Side-chain replacements in a nanobody against a Chryseobacterium DUF7683 protein

The target was a DUF7683 domain-containing protein from Chryseobacterium.

Target sequence: MKIVRVIEEFRKEDDYLVKEYILNIDPEKILATLDDLILSDDDYPDEIYDSYFLSKSQLKKLVPFMTEGINPNMDKFIYQLSCYEDNG

Starting nanobody, numbered sequentially along the chain: QVQLQESGGGLEQPGGSLRLSCATSGVISNIRTLGWYRQAPGKQRELVATFFGNSEANYADFVEGRFTISRDNAKNTVYLQMNGLRPEDTAVYYCHALVKERLRRYNEEYWGQGTQVTVSS

Predicted complex (target, then binder):
């Protein structure tokens, strides 16, 4: 099972998913990096499979784990930490 | 799967108020966004107000503080309180959800059947 972790960029105007930014990060490092992240009741610390809003400060903390650069615009976009399974 | 059922539309006078309701059923923990779009005849469907997850409400600029989206999680229902109604608010209002199942890559989109709001001139 391959989990692809991403930052999703949504356009506020219409909630359209504009882009996914690939993250090289695992659950342990997510929790260490985002020490203010509160998981859903059934999303466990070794999983983190749900989608979570990112504040500007949380987004900045994730920059070192991104494969490409990001120029955030919190006025026009909303950002979420998310993932999907790559079934190859 | 998510099912969406709107109610509360009707005829109002300018300056009047309506409260739209959207009952949700199915796997609501997977709902990414939930809210309201509208479509007037001959126009494109446009966002009115949505929740992202459980926290952030997002409003279109034309709302200008007149509408308020709210949620009653005990009843699995989202509401649109529409105040200061204007003739240009006349449209079919649709409940809309984006759902992402865990580990799926793409969102699934769900629409209600719509409820007519008519504001007389």
């Amino acid at each position: 099972m391959k989990i692809v972790r991403v930052i999703e960029e949504f356009r506020k105007e219409d909630d359209y998913l504009v882009k996914e930014y690939i993250l090289n990060i695992d659950p342990e490092k997510i929790l260490a990096t985002l020490d203010d992240l509160i998981l859903s009741d059934d999303d466990y610390p070794d999983e983190i499979y749900d989608s979570y809003f990112l504040s500007k400060s949380q987004l900045k903390k994730l920059v070192p784990f991104m494969t490409e650069g990001i120029n955030p615009n919190m006025d026009k976009f909303i950002y979420q930490l998310s993932c999907y399974e790559d079934n190859g | 799967q998510v099912q969406l059922q709107e109610s509360g539309g009707g005829l109002e006078q300018p300056g009047g108020s309506l409260r739209l309701s959207c009952a949700t059923s199915g796997v609501i923990s997977n709902i990414r966004t939930l809210g309201w779009y509208r479509q007037a005849p001959g126009k494109q469907r446009e966002l009115v107000a949505t929740f992202f997850g459980n926290s952030e409400a997002n409003y279109a600029d034309f709302v200008e503080g007149r509408f308020t989206i709210s949620r009653d999680n005990a009843k699995n229902t989202v509401y649109l309180q529409m105040n200061g109604l204007r003739p240009e608010d006349t449209a079919v209002y649709y409940c809309h959800a984006l759902v992402k199942e865990r580990l799926r890559r793409y969102n699934e989109e769900y629409w209600g059947q719509g409820t007519q709001v008519t504001v007389s001139s």

Nothing was tested at the bench, so all structures and effects on binding below are computed predictions.

Mutant 1. The starting nanobody, as the initial working design, received p.Glu56Gly + p.Ala57Thr in CDR2. Glu56 had grazed target Phe53, and Ala57 had no lasting partner. The calculation was indifferent, and neither replacement was kept. Neither new residue held a contact, which suggested that little had depended on the old side chains.

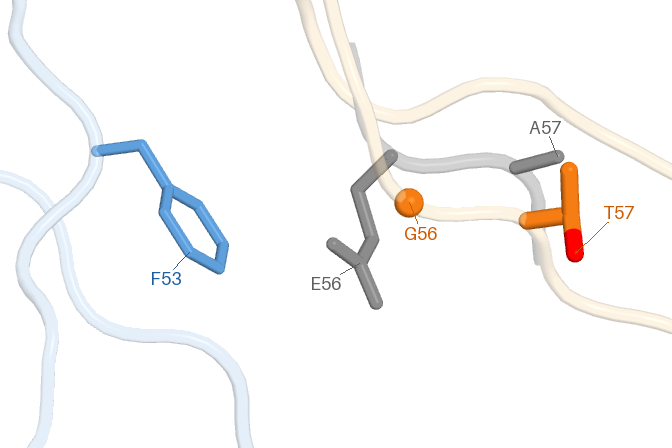
The site of p.Glu56Gly + p.Ala57Thr near target Phe53, with old side chains gray, new ones orange and target residues blue. In every panel, a dashed line is a polar contact in that particular model; the text follows the consensus of the predictions, so the two can differ.

Mutant 2. The replacements were p.Phe52Glu + p.Ser55Leu + p.Leu103Ile + p.Arg105Val. Phe52 had rested against target Phe10, Asp15, Phe53 and Ile78, while Ser55 brushed Phe53. In CDR3, Leu103 had lain against target Ile3 and Tyr49 and shared a backbone hydrogen bond with Glu85. Arg105 had formed a salt bridge with target Glu20 and leaned on Tyr84. The calculation strongly disfavored the set and found no reliable binding arrangement. A carboxylate beside target Asp15 was one plausible cause among several.

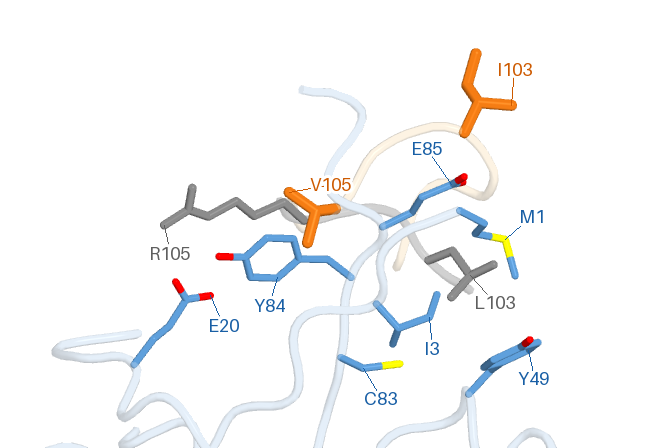
The p.Leu103Ile + p.Arg105Val replacements, overlaid on the working design's pose near target Ile3, Glu20, Tyr49 and Tyr84.

Mutant 3. In p.Asn58Gln + p.Arg105His, the arginine paired with target Glu20 changed along with Asn58, which had touched target Lys12 and hydrogen-bonded to its backbone. This mutant was disfavored. Gln58 still touched Lys12 but lacked the bond, and His105 stayed on target Tyr84 while trading the salt bridge for a hydrogen bond. Binder Tyr37 and Thr50 also lost their bonds to target Asp14 and Asp15, so the cost was probably spread over several polar links.

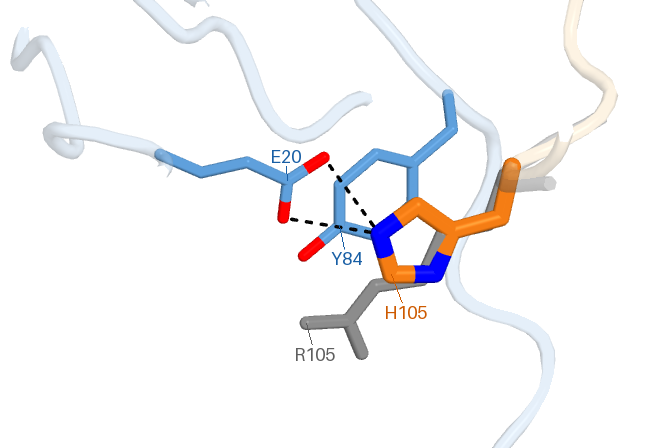
The p.Arg105His replacement beside target Glu20 and Tyr84.

Mutant 4. Two CDR3 neighbors changed in p.Arg102Asn + p.Leu103Arg. Arg102 had nestled against target Asp42, Asp43 and Tyr49, with salt bridges to Asp42 and Asp50 and a hydrogen bond to the Asp42 backbone. Leu103 had covered target Ile3 and Tyr49. The pair was heavily disfavored, and the nanobody could not be placed with confidence. Removing a positive charge from an acidic patch and adding one at a hydrophobic patch likely suited neither.

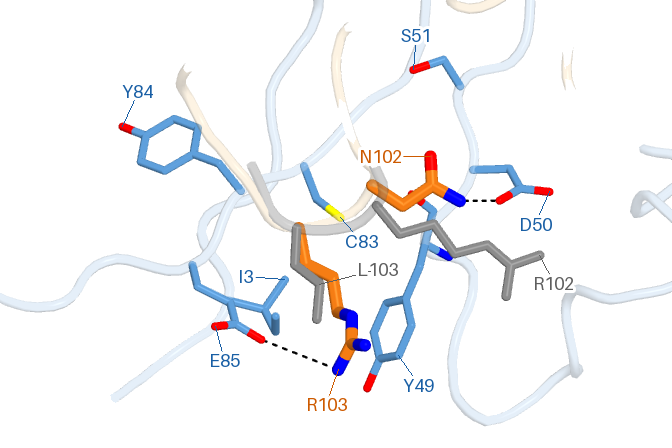
The p.Arg102Asn + p.Leu103Arg replacements with target Ile3, Tyr49 and Asp50.

Mutant 5. Next came p.Arg32Pro + p.Leu98Trp. In CDR1, Arg32 had formed a salt bridge with target Glu8, lain against Phe10 and hydrogen-bonded to Ser51 and Gln80. Leu98 of CDR3 had just reached target Asp15. The calculation disfavored the change. Neither new residue engaged the target, and the nanobody shifted, gaining contacts through its Ser29 and Asn30 but losing others at target Asp14 and Asp15. Proline's lack of charge and hydrogen-bond donors may have contributed, as may tryptophan's bulk.

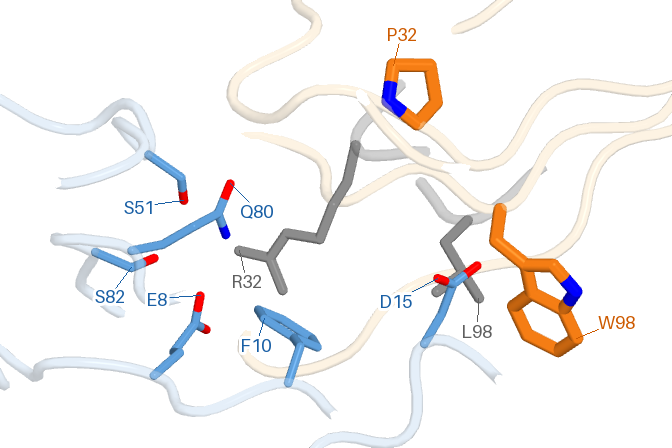
The p.Arg32Pro + p.Leu98Trp replacements near target Glu8, Phe10, Asp15, Ser51 and Gln80.

Mutant 6. This mutant carried p.Thr50Met + p.Phe52Tyr + p.Ser55Pro + p.Arg102Leu. Thr50 of CDR2 had hydrogen-bonded to target Asp15, Phe52 and Ser55 had both met target Phe53, and Arg102 had paired with target Asp42 and Asp50. It was disfavored by a wide margin, and no dependable complex emerged. Hydrophobic side chains at binder positions 50 and 102 plausibly left those aspartates without partners, although the four effects could not be separated.

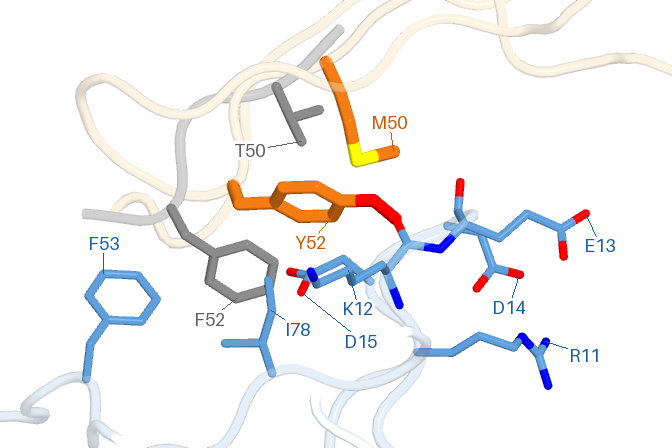
The p.Thr50Met + p.Phe52Tyr replacements near target Asp14, Asp15, Phe53 and Ile78.

Mutant 7. With p.Leu103Tyr + p.Arg105Tyr, aromatic rings replaced the leucine on target Ile3 and Tyr49 and the arginine on target Glu20 and Tyr84. The calculation sharply disfavored this pair. The placement was too uncertain for contacts to explain why, leaving added bulk and lost charge as possibilities.

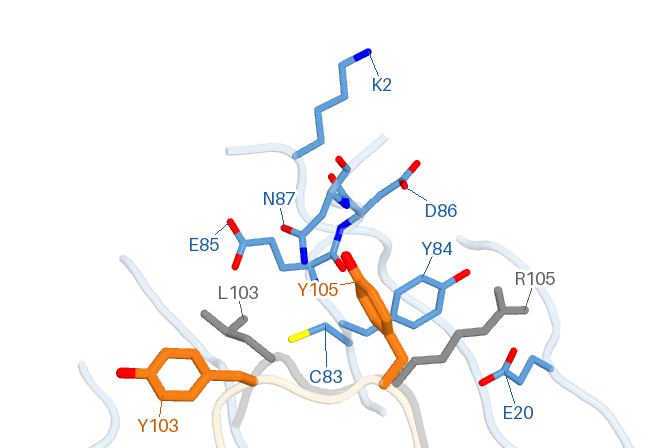
The p.Leu103Tyr + p.Arg105Tyr replacements, superimposed on the working design's pose near target Glu20, Tyr84 and Glu85.

Mutant 8. The pair p.Ser55Asp + p.Arg105Trp altered a light touch on target Phe53 and the salt bridge to target Glu20. It was disfavored by the calculation. Asp55 had no steady partner, and Trp105 retained only target Tyr84, although binder Thr33 settled against target Asp15. Making the nanobody more negative may have been costly against so acidic a surface.

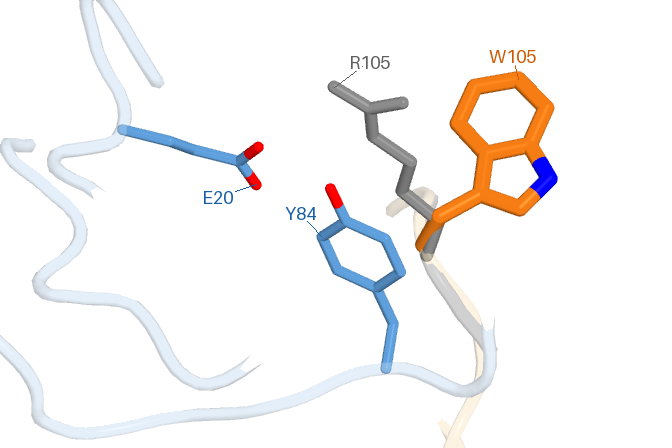
The p.Arg105Trp replacement with target Glu20 and Tyr84.

Mutant 9. Still unchanged, the working design received p.Phe52His + p.Asn107Tyr. Phe52 had sat among target Phe10, Asp15, Phe53 and Ile78, whereas Asn107 of CDR3 scarcely reached Phe10. The calculation strongly favored this mutant, which became the working design. His52 kept those neighbors except Phe53 and hydrogen-bonded to target Asp15 and Gln80. Tyr107 spread across target Glu8, Phe10 and Leu17 and hydrogen-bonded to Glu8, while binder Arg32 moved its salt bridge from Glu8 to target Asp50. Both rings combined packing with polar bonding, which probably suited this mixed acidic and hydrophobic surface.

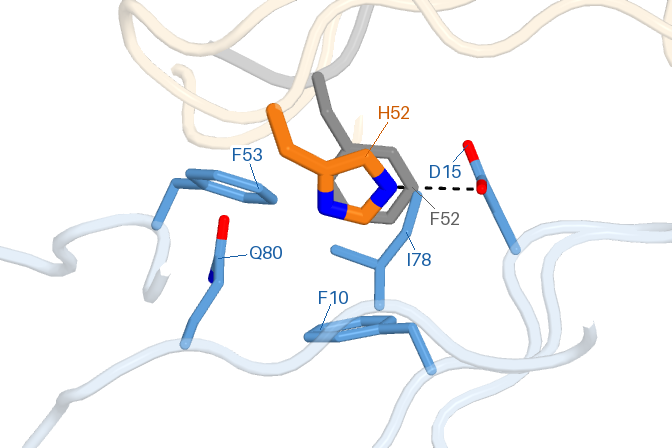
The p.Phe52His replacement among target Phe10, Asp15, Phe53, Ile78 and Gln80.

Mutant 10. In p.Thr33Asn + p.Arg105Lys, the outgoing CDR1 threonine had skimmed target Asp15, and the arginine had engaged target Glu20 and Tyr84. The result was neutral, and the working design stayed. Asn33 gained a hydrogen bond to Asp15 as binder Thr50 lost its own, and Lys105 kept Tyr84 without the salt bridge. That bridge thus appeared dispensable here, unless the other replacement compensated.

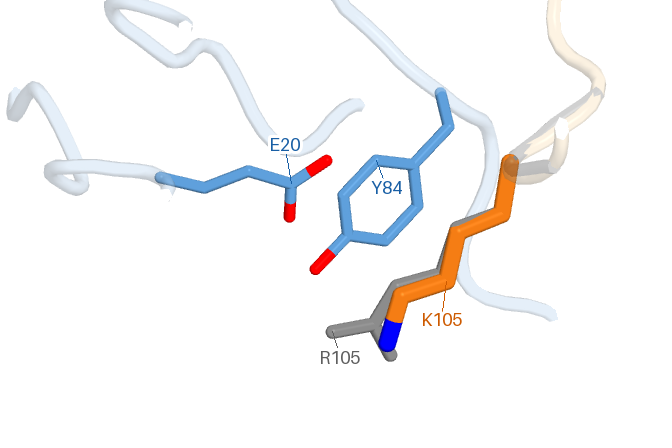
The p.Arg105Lys replacement near target Glu20 and Tyr84.

Mutant 11. The replacements p.Thr50Lys + p.Tyr107Phe removed two hydroxyl-bearing residues that had hydrogen-bonded to target Asp15 and Glu8, respectively. The calculation heavily disfavored them. Lys50 formed a salt bridge with Asp15, and Phe107 stayed on target Phe10 and Leu17 but let go of Glu8. Binder Arg32 swung back to Glu8, and framework Tyr37 lost its bond to the target Asp14 backbone. The new ion pair apparently could not make up for the disturbed hydrogen bonds.

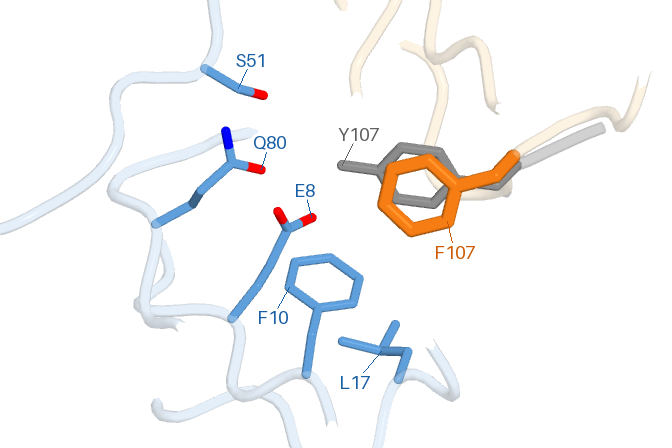
The p.Tyr107Phe replacement with target Glu8, Phe10 and Leu17.

Mutant 12. The pair p.Arg102Asn + p.Leu103Tyr replaced the arginine bridging target Asp42 and Asp50 and the leucine resting on target Tyr49. Strongly disfavored, the mutant had no trustworthy placement. Short, neutral asparagine probably could not serve both aspartates, though the tyrosine may have shared the blame.

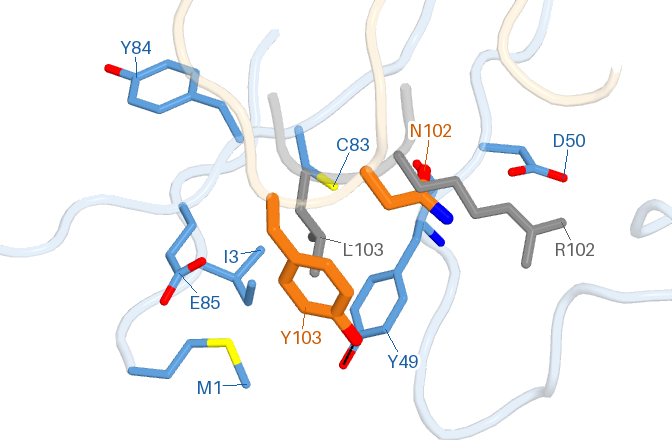
The p.Arg102Asn + p.Leu103Tyr replacements near target Ile3, Tyr49 and Asp50.

Mutant 13. Two leucines changed in p.Leu98Val + p.Leu103Ile. Leu98 had lightly touched target Phe10 and Asp15, while Leu103 had met target Tyr49 and the Glu85 backbone. The calculation disfavored the pair severely and gave no reliable complex to inspect. Both new side chains branch close to the backbone, which might have altered the shape of CDR3 despite their similar hydrophobicity.

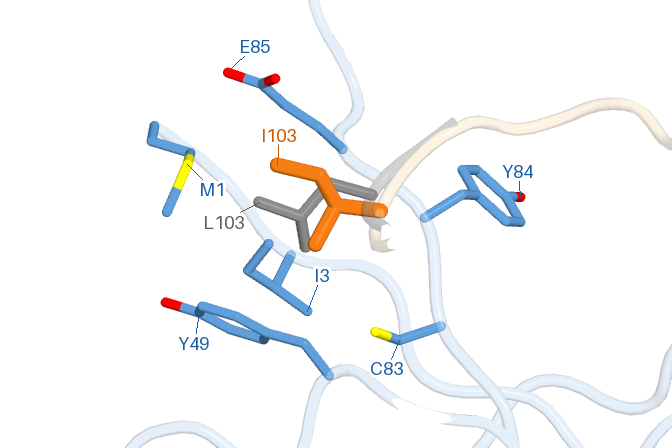
The p.Leu103Ile replacement beside target Ile3, Tyr49 and Glu85.

Mutant 14. Before p.Thr33Ile + p.Ser55Thr, Thr33 had only brushed target Asp15, and Ser55 had come to rest on target Phe53. The mutant was favored by the calculation, and both replacements entered the working design. Ile33 pressed against target Phe10 and Asp15, whereas Thr55 held no lasting contact. Added hydrophobic packing by isoleucine seemed a reasonable explanation, but neither replacement was tried alone.

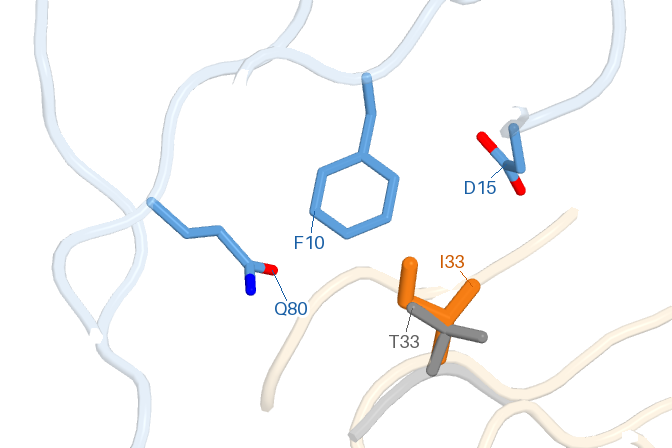
The p.Thr33Ile replacement with target Phe10, Asp15 and Gln80.

Mutant 15. The replacements p.Leu34Ile + p.Val99Thr involved CDR1 and CDR3 residues without steady target partners. The calculation showed no real preference, so they were dropped. Both new residues stayed off the target, and the contacts gained by binder Thr50 and His52 evidently brought no net benefit.

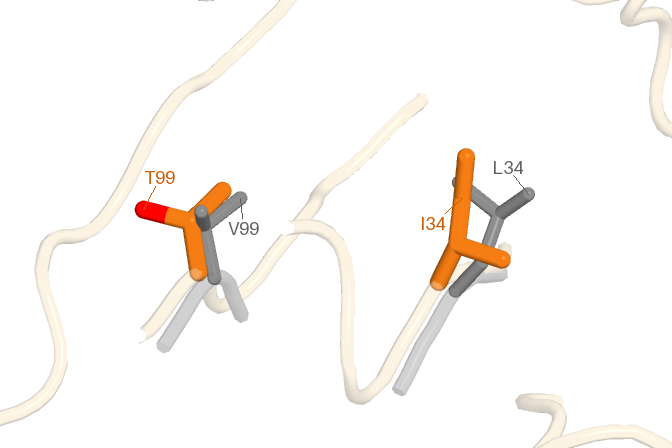
The p.Leu34Ile + p.Val99Thr replacements, with no target residue near enough to draw.

Mutant 16. In p.Asn30Ser + p.Arg32Lys + p.Asn54Glu + p.Glu56Ile, only Arg32 had been engaged, through a salt bridge to target Asp50 and contact with Ser51. The calculation favored the set, and all four were carried forward. Lys32 preserved the bridge, Ile56 settled on target Phe53, and Ser30 and Glu54 had no steady partners. A hydrophobic side chain against that aromatic ring may have helped, but the gain belonged to the group.

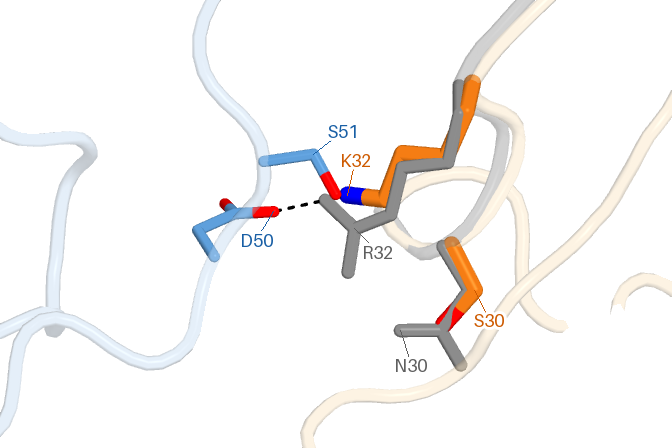
The p.Asn30Ser + p.Arg32Lys replacements near target Asp50 and Ser51.

Mutant 17. This mutant combined p.Thr50Asp + p.Leu103Tyr + p.Arg104Tyr + p.Tyr107Glu. Thr50 and Tyr107 had hydrogen-bonded to target Asp15 and Glu8, Leu103 had covered target Ile3 and Tyr49, and Arg104 had grazed target Cys83 and Tyr84. It was strongly disfavored. Tyr103 kept the leucine's contacts and added target Met1, while Tyr104 remained peripheral. Asp50 and Glu107, however, put negative charges beside target Asp15 and Glu8, making repulsion the likeliest cause.

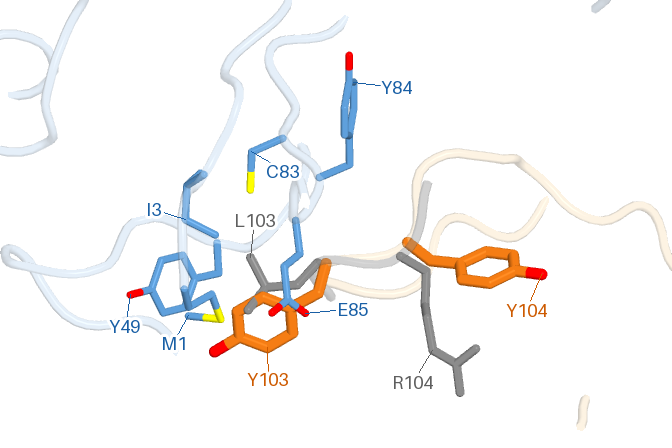
The p.Leu103Tyr + p.Arg104Tyr replacements with target Met1, Ile3, Tyr49, Cys83 and Tyr84.

The best design overall was mutant 16, which the calculation strongly favored over the start and placed confidently on the target. It carried p.Asn30Ser + p.Arg32Lys + p.Thr33Ile + p.Phe52His + p.Asn54Glu + p.Ser55Thr + p.Glu56Ile + p.Asn107Tyr.

Final sequence: QVQLQESGGGLEQPGGSLRLSCATSGVISSIKILGWYRQAPGKQRELVATFHGETIANYADFVEGRFTISRDNAKNTVYLQMNGLRPEDTAVYYCHALVKERLRRYYEEYWGQGTQVTVSS

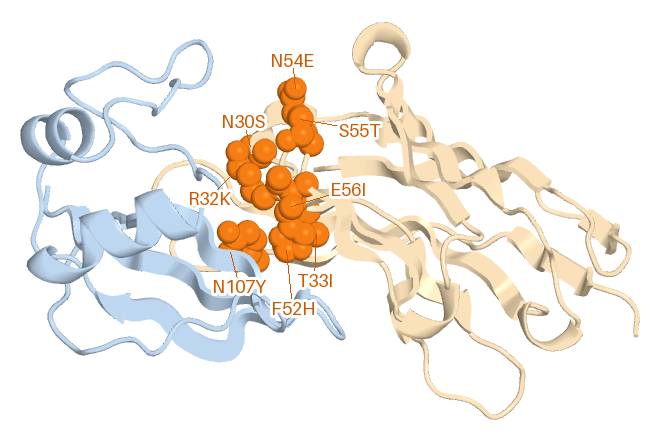
The whole final complex, with the target pale blue, the nanobody pale orange and side chains that differ from the start as orange spheres.

The predictions favored a binder that covered this target's hydrophobic residues while offering hydrogen bonds or positive charge to the acids between them. The largest gain came with two polar rings together, His52 toward target Asp15 and Tyr107 toward target Glu8, both touching target Phe10. Isoleucines at binder positions 33 and 56, against target Phe10 and Phe53, accompanied further gains. Small polar Thr50 and Asn58, with framework Tyr37 and Leu47, held the target loop from Lys12 to Asp15. Positive Lys32, Lys100, Arg102 and Arg105 met target Asp50, Glu8 and Glu20, with lysine tolerated at 105 in one pairing.

The predictions also favored keeping binder Arg102 and Leu103, since every mutant that changed either fared far worse, although neither was changed alone. They weighed against acidic side chains facing target Glu8 or Asp15, and against combinations that put proline at binder position 32, placed a ring at 105 or removed the hydroxyls at 50 and 107.